# A nanobody on the strand and helix face of a MoaD/ThiS protein

The surface covered by this nanobody was made of a β-strand, a neighbouring helix and the loops at their ends, with acidic side chains scattered around a hydrophobic patch. It belonged to a MoaD/ThiS family protein from Actinomycetota. All the structures and binding effects described here were calculated, and none was measured.

Target sequence: MDIPVRLGAGLSRLIGRSQFVVDLPPDATVEDLITFLEDSYPSLASGATRALTVVDGRQVGRTQALSEGEQVSLLLPAAGG

Starting nanobody: QVQLVESGGGLVQAGGSLRLSCAASGSIDSNYIMGWYRQAPGKERELVAAIYLGRRIKYYADSVKGRFTISRDNAKNTVYLQMNSLKPEDTAVYYCAAKRQRALGFYWGQGTQVTVSS

Folding the sequences together gives this model.
């Protein structure tokens, strides 16, 4: 399933992109997505772990399963540092 | 110890297709991610597509989604990039890269030139 991903400004600055698509198997979770992104872009490792995950307007945890048709946003908390 | 060898680059007209191959040898297994990066003159190297070897998880840059397909042959430790509907802006050196999950650095191939003329 294709999951569109949007990164908030804090994360997008680290890799030079704000959106892309990840093709995930059935029953893949937010954790699977984040881990794959960290492996694809090592510069995200500390940021992506601290990000809030929003799916279709709702904040979700890392164990949340993803479904076809959903879009994921990863947002750093404002205090970033 | 991972070695990567790219092949399949060349000169092609806009709208054409190429298939890149990357053969991996050495201590590579299902805990690796492999992918294709490209670098045009004067630009930074950018991730084009990536795939885990042990799971069906793939990434595509927006600029290539729907035109490029990354795939793997489990039996041969080989990853392919099928590039369709090529555009002049796809012109770059394409590098194969591999990294073990959670490692900090990539192994890199030597690169293969792709040139798309109008």
């Amino acid at each position: 399933m294709d999951i569109p991903v949007r990164l908030g400004a804090g994360l997008s600055r680290l890799i030079g992109r704000s959106q892309f698509v990840v093709d995930l198997p059935p029953d893949a979770t937010v954790e699977d997505l984040i881990t794959f992104l960290e492996d694809s872009y090592p510069s995200l490792a500390s940021g992506a772990t601290r990000a809030l995950t929003v799916v279709d307007g709702r904040q979700v945890g890392r164990t949340q399963a993803l479904s076809e048709g959903e879009q994921v946003s990863l947002l750093l908390p404002a205090a970033g540092g | 110890q991972v070695q990567l060898v790219e092949s399949g680059g060349g000169l092609v007209q806009a709208g054409g297709s190429l298939r890149l191959s990357c053969a991996a040898s050495g201590s590579i297994d299902s805990n690796y991610i492999m992918g294709w990066y490209r670098q045009a003159p004067g630009k930074e190297r950018e991730l084009v597509a990536a795939i885990y070897l042990g799971r069906r998880i793939k990434y595509y840059a927006d600029s290539v989604k729907g035109r490029f397909t990354i795939s793997r042959d489990n039996a041969k430790n080989t990853v392919y990039l099928q590039m369709n509907s090529l555009k002049p802006e796809d012109t770059a050196v394409y590098y194969c890269a591999a990294k073990r999950q959670r490692a900090l650095g990539f192994y890199w191939g030597q690169g293969t030139q792709v040139t798309v003329s109008s």

Numbering runs sequentially along each chain and follows no antibody scheme. At the start, the binder's CDR2 and adjoining framework paired with the target strand at V21 and D23, while CDR1 and CDR3 met the helix end around target D39. Each round mutated the best design so far, called the reference, and was compared with it. Mutations always refer to the binder.

## The CDR2 strand and the CDR3 rim

Round 1 combined K58I and Y59W in CDR2, and predicted binding to the target was far lower. Binder K58 had paired with target D23 through its backbone, while Y59 had hydrogen-bonded to target R17 and Y41 and rested against F20, F36 and Y41. The variant could not be placed reliably, so its contacts were unknown and neither mutation could be singled out.

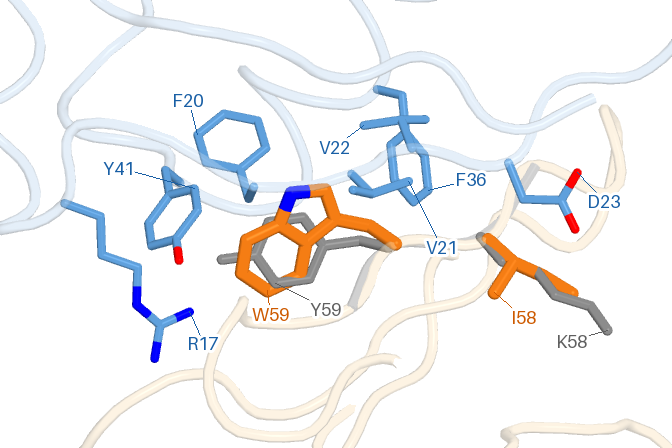
Y59W and K58I laid onto the earlier pose near target R17, D23, F36 and Y41, with old side chains gray, new ones orange and target residues blue. In every panel, a dashed line is a polar contact in that particular model; a bond that most other predictions lack is treated as absent in the text.

In round 2, the F106W variant was predicted to lose affinity. This CDR3 position traded its contact with target P42 for one with S40, and binder K99 stopped packing against target D39. The larger indole may have fitted the helix end less well.

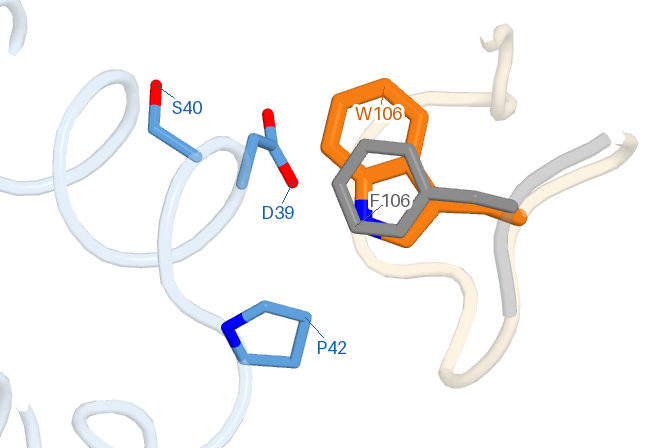
F106W beside target D39, S40 and P42.

Round 3 tested I57V in CDR2, which greatly weakened the modelled interaction. The isoleucine had lain against target L24, P25 and F36, and no dependable pose emerged with valine. A side chain one carbon shorter may have left that hydrophobic patch underfilled.

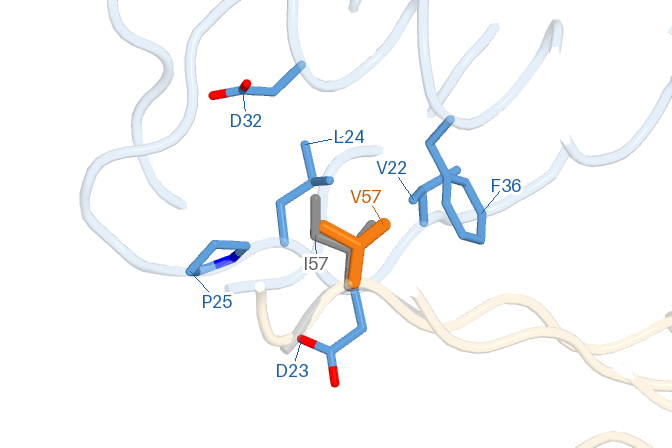
I57V near target L24, P25 and F36.

When round 4 introduced Y59W with the CDR3 mutation L104Y, the predicted complex was much weaker and its arrangement uncertain. Binder L104 had only grazed target P42, whereas Y59 had sat among the target's aromatic rings. Tryptophan was the feature shared with round 1, making its bulk a suspect, though it was not tested alone.

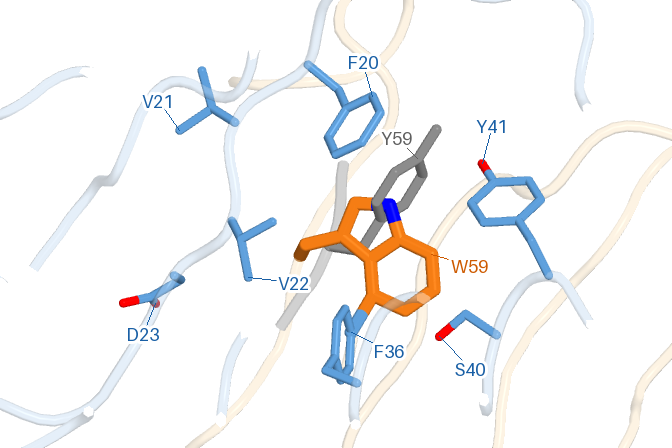
Y59W near target F20, F36 and Y41.

## Along the target helix

In round 5, the CDR2 pair Y52I and K58L was predicted to hinder binding severely. Binder Y52 had packed against target F36 and D39 and hydrogen-bonded to D39 and the T35 backbone. Isoleucine offered neither a ring nor a hydroxyl, but with the strand residue K58 also changed and no trustworthy pose, the cause stayed open.

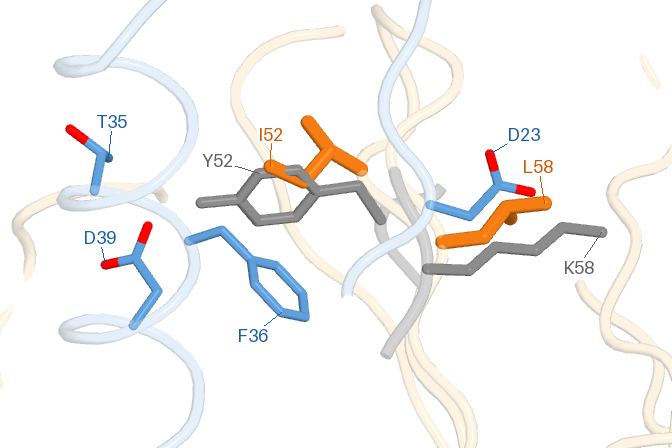
Y52I and K58L with target D23, T35, F36 and D39.

Round 6 brought I33V and Y59N, and with them a steep decline in computed binding. In CDR1, I33 had covered target F36, D39 and S40. Both replacements were smaller, and asparagine put a polar amide among target aromatics. Lost hydrophobic contact was plausible, although the variant's position was too uncertain to confirm it.

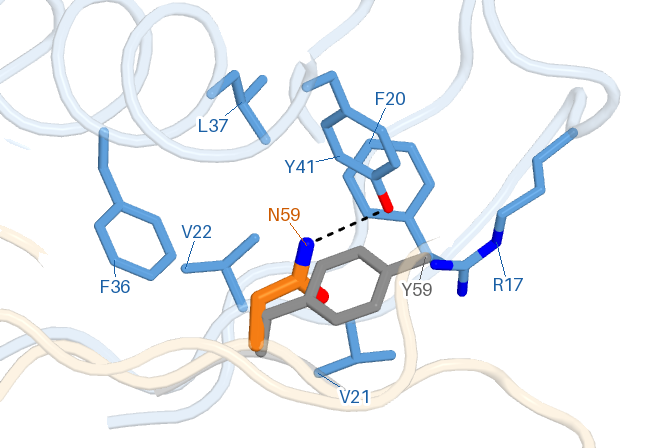
Y59N near target R17, F20, F36 and Y41.

For I51W with R55H, both in CDR2, predicted binding in round 7 was far lower, and no convincing complex formed. Binder I51 had hardly reached target F36, while R55 had made a salt bridge with target D32. Histidine, shorter and mostly neutral, would struggle to keep that bridge, and tryptophan may have crowded the loop.

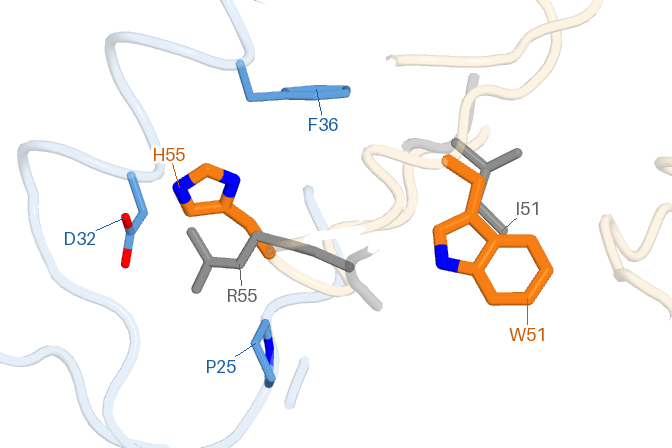
R55H and I51W near target P25, D32 and F36.

The K99P variant of round 8 was expected to lose a great deal of affinity. This CDR3 lysine had packed against target D39 and P42 and formed a salt bridge with D39. Proline removed the charge and constrained the backbone, either of which could explain why the binder found no settled position.

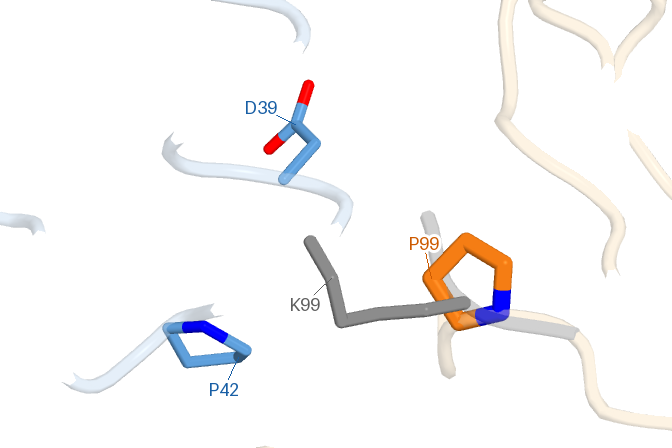
K99P laid onto the earlier pose beside target D39 and P42.

Round 9 paired R55S with Y59H, which sharply weakened the predicted interaction and left the pose unresolved. Serine gave up the salt bridge to target D32, and histidine put a smaller, polar ring beside target F20 and F36. Their effects could not be separated.

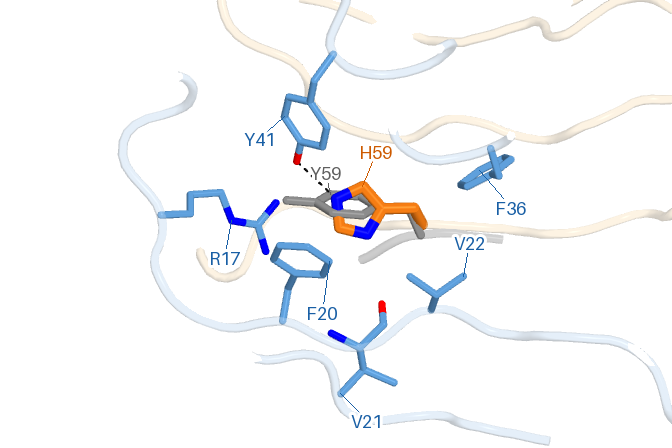
Y59H near target R17, F20, F36 and Y41.

When Y52H was introduced in round 10, the modelled complex was tighter, and this variant became the reference. Histidine kept the contact with target F36 but lost the tyrosine's interactions with T35 and D39, and binder I33 lost touch with target S40. These losses did not explain the gain, though they suggested that the tyrosine's hydrogen bonds were dispensable.

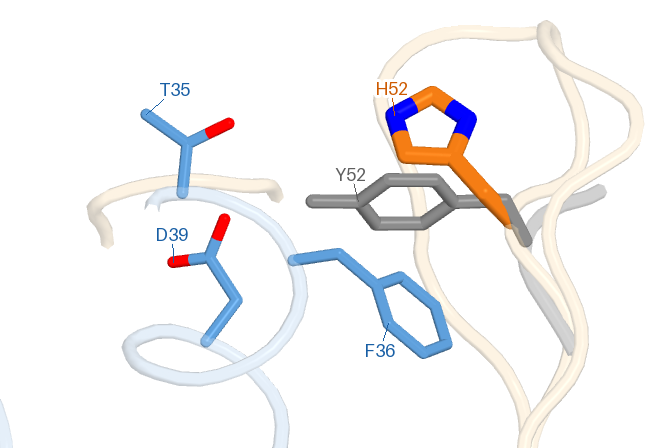
Y52H beside target T35, F36 and D39.

## Around F36 and D39

In round 11, K58Y with Y59W was predicted to hinder binding badly. The backbone pairing with target D23 and the contacts of binder Y59 could not be assessed, since the variant had no reliable placement. Tryptophan at 59 had now fared poorly alongside different partners, strengthening the suspicion that it was too large.

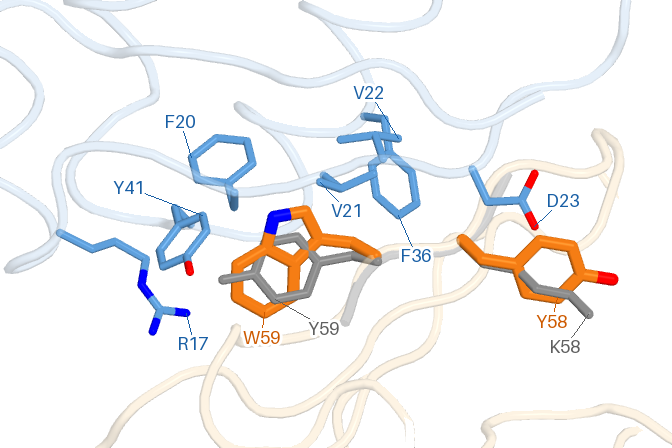
Y59W and K58Y near target F20, D23, F36 and Y41.

Round 12 introduced I51L and Q101E, and computed binding declined. Position 51 still only brushed target F36, and binder I57 gained contact with target D32. In CDR3, a glutamine that had skimmed target D39 became a negative charge close to that aspartate. Repulsion was the likelier cause, although Q101E was not isolated.

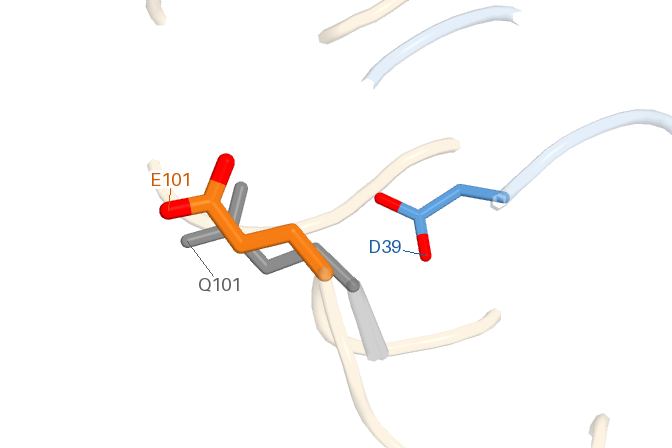
Q101E beside target D39.

For I57L with Y59V in round 13, predicted binding was higher, and the pair entered the reference. Leucine kept the contacts with target L24 and F36. Valine gave up the tyrosine's hydrogen bonds to target R17 and Y41 and packed against F20, V22 and F36, while binder D62 came against target Q19. A compact, nonpolar, strand-favoring residue may have suited position 59 better than the aromatic or polar ones tried, but the gain belonged to the pair.

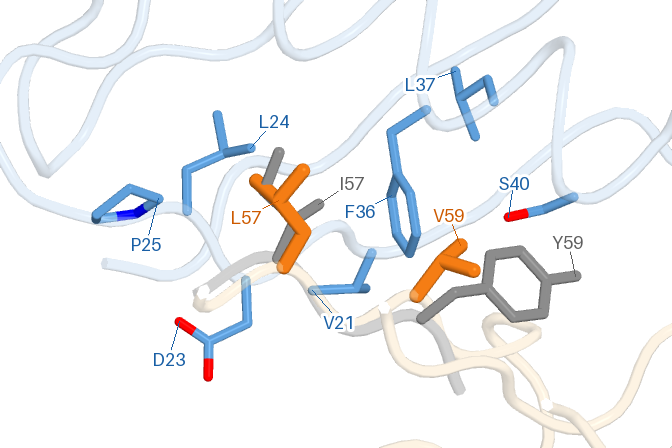
Y59V and I57L near target V21, D23, L24 and F36.

The round 14 variant, I33L with L57I, was predicted to gain affinity and became the reference, retaining H52 and V59. Leucine at 33 reached target S40 as well as F36 and D39, and the restored isoleucine at 57 still met target L24 and F36. Binder D62 added a backbone hydrogen bond with target Q19. Better helix coverage and longer strand pairing may both have helped, with neither mutation separately credited.

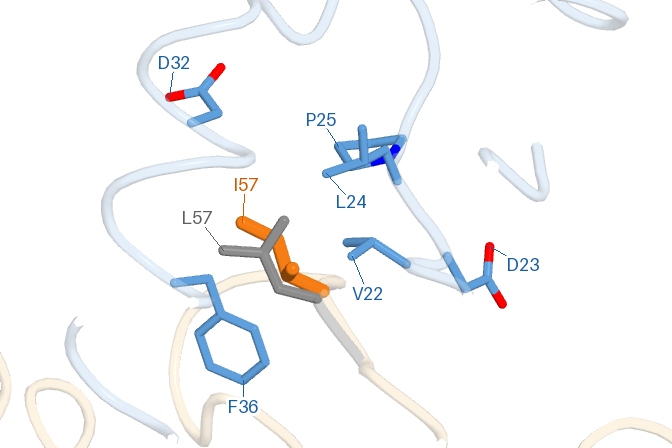
L57I near target L24, P25 and F36.

## The helix end and the strand edge

Round 15 tested K99L, which greatly weakened the expected interaction and gave no credible pose. Leucine could in principle pack against target P42, but could not replace the salt bridge to D39. Together with K99P, this pointed to the lysine's positive charge as the likely requirement.

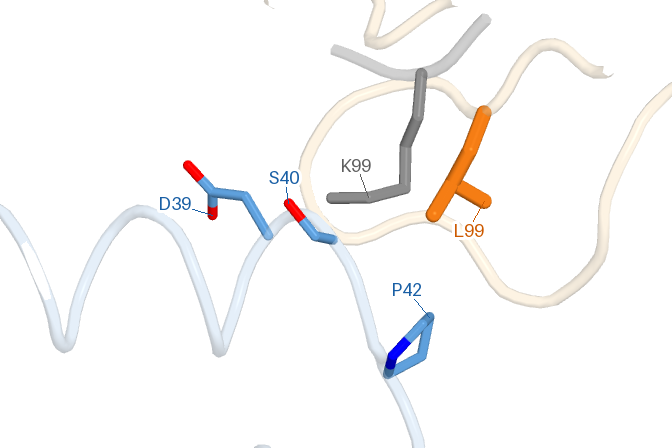
K99L near target D39, S40 and P42.

When round 16 introduced I57F, the predicted complex was weaker. The ring touched target P25 and D32 in addition to L24 and F36, and binder R38 ended up near the like-charged target R17. The extra bulk may have shifted the binder unfavorably. Given the valine result, this site appeared to prefer an intermediate size.

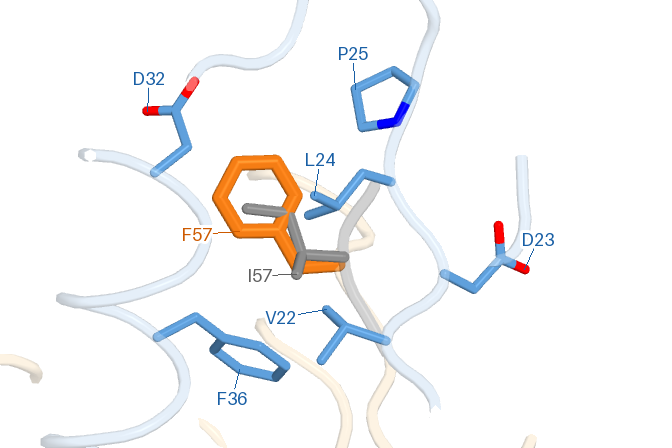
I57F among target L24, P25, D32 and F36.

In round 17, F106Y was predicted to hinder binding strongly. The phenylalanine had rested on target S40 and P42; tyrosine kept P42 and hydrogen-bonded to the backbone of D39 and S40. Elsewhere, binder R56 gained contact with target P25, and binder D62 lost its backbone bond to target Q19. As with tryptophan, enlarging this side chain may have disturbed the wider fit.

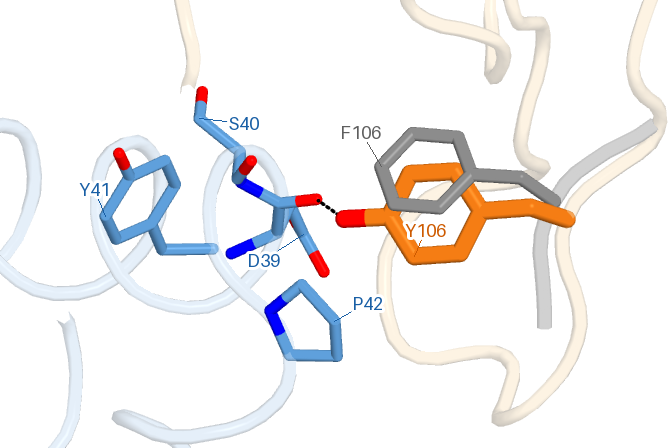
F106Y beside target D39, S40 and P42.

Round 18 introduced A50I and K58N in CDR2, and computed binding fell sharply. Isoleucine reached target S40 as well as F36, and asparagine kept the backbone bond to D23 while also packing against it. Other contacts appeared, including a salt bridge from binder R56 to target D23. However, binder E46 lost its salt bridge to target R17, and binder L47 lost its hold on target F20 and Y41. Bulk at 50 may have displaced the framework, though K58N could also have contributed.

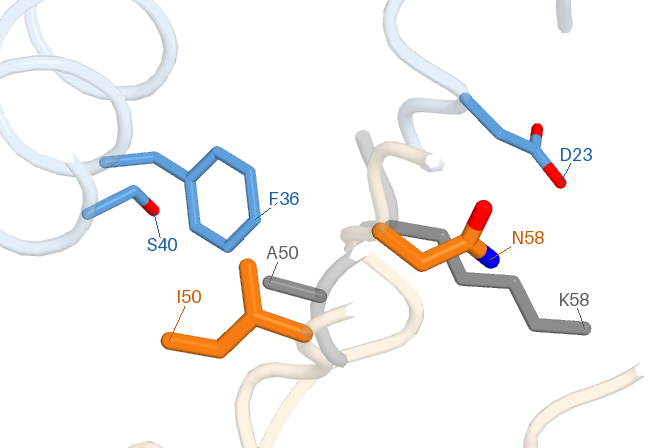
K58N and A50I with target D23, F36 and S40.

## The interface as a whole

The best design was the round 14 reference, which differed from the start by I33L, Y52H and Y59V. It was predicted to bind far better than the starting nanobody, with a confidently modelled interface.

Final nanobody: QVQLVESGGGLVQAGGSLRLSCAASGSIDSNYLMGWYRQAPGKERELVAAIHLGRRIKVYADSVKGRFTISRDNAKNTVYLQMNSLKPEDTAVYYCAAKRQRALGFYWGQGTQVTVSS

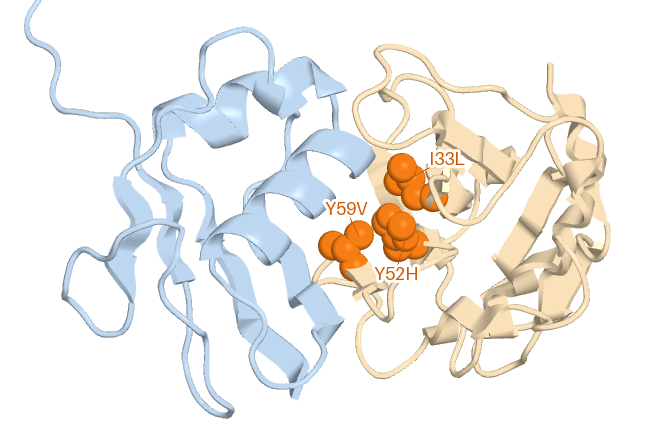
The whole final complex, with the target pale blue, the binder pale orange and the side chains that differ from the start as orange spheres.

The predictions favored closely sized side chains around target F36: leucine at binder position 33, alanine at 50, histidine at 52, isoleucine or possibly leucine at 57, and valine at 59. Beside them, the backbones of binder K58, Y60 and D62 paired with target D23, V21 and Q19. Every variant that replaced K58 fared poorly, though always with a second mutation.

Around that center, the predictions favored complementary charge, most clearly binder K99 against target D39 and, less directly, R55 against target D32. The framework salt bridges from binder E46 to target R17 and from K65 to target D2 remained in the best design. Phenylalanine was the preferred residue at binder position 106, over target S40 and P42.

The predictions argued against losing the charge at 99, shrinking 57, or enlarging 57 or 106. On evidence from paired mutations, they also discouraged tryptophan or small polar residues at 59, bulk at 50 and an acid near target D39. Added contacts or hydrogen bonds were not enough on their own to improve predicted binding.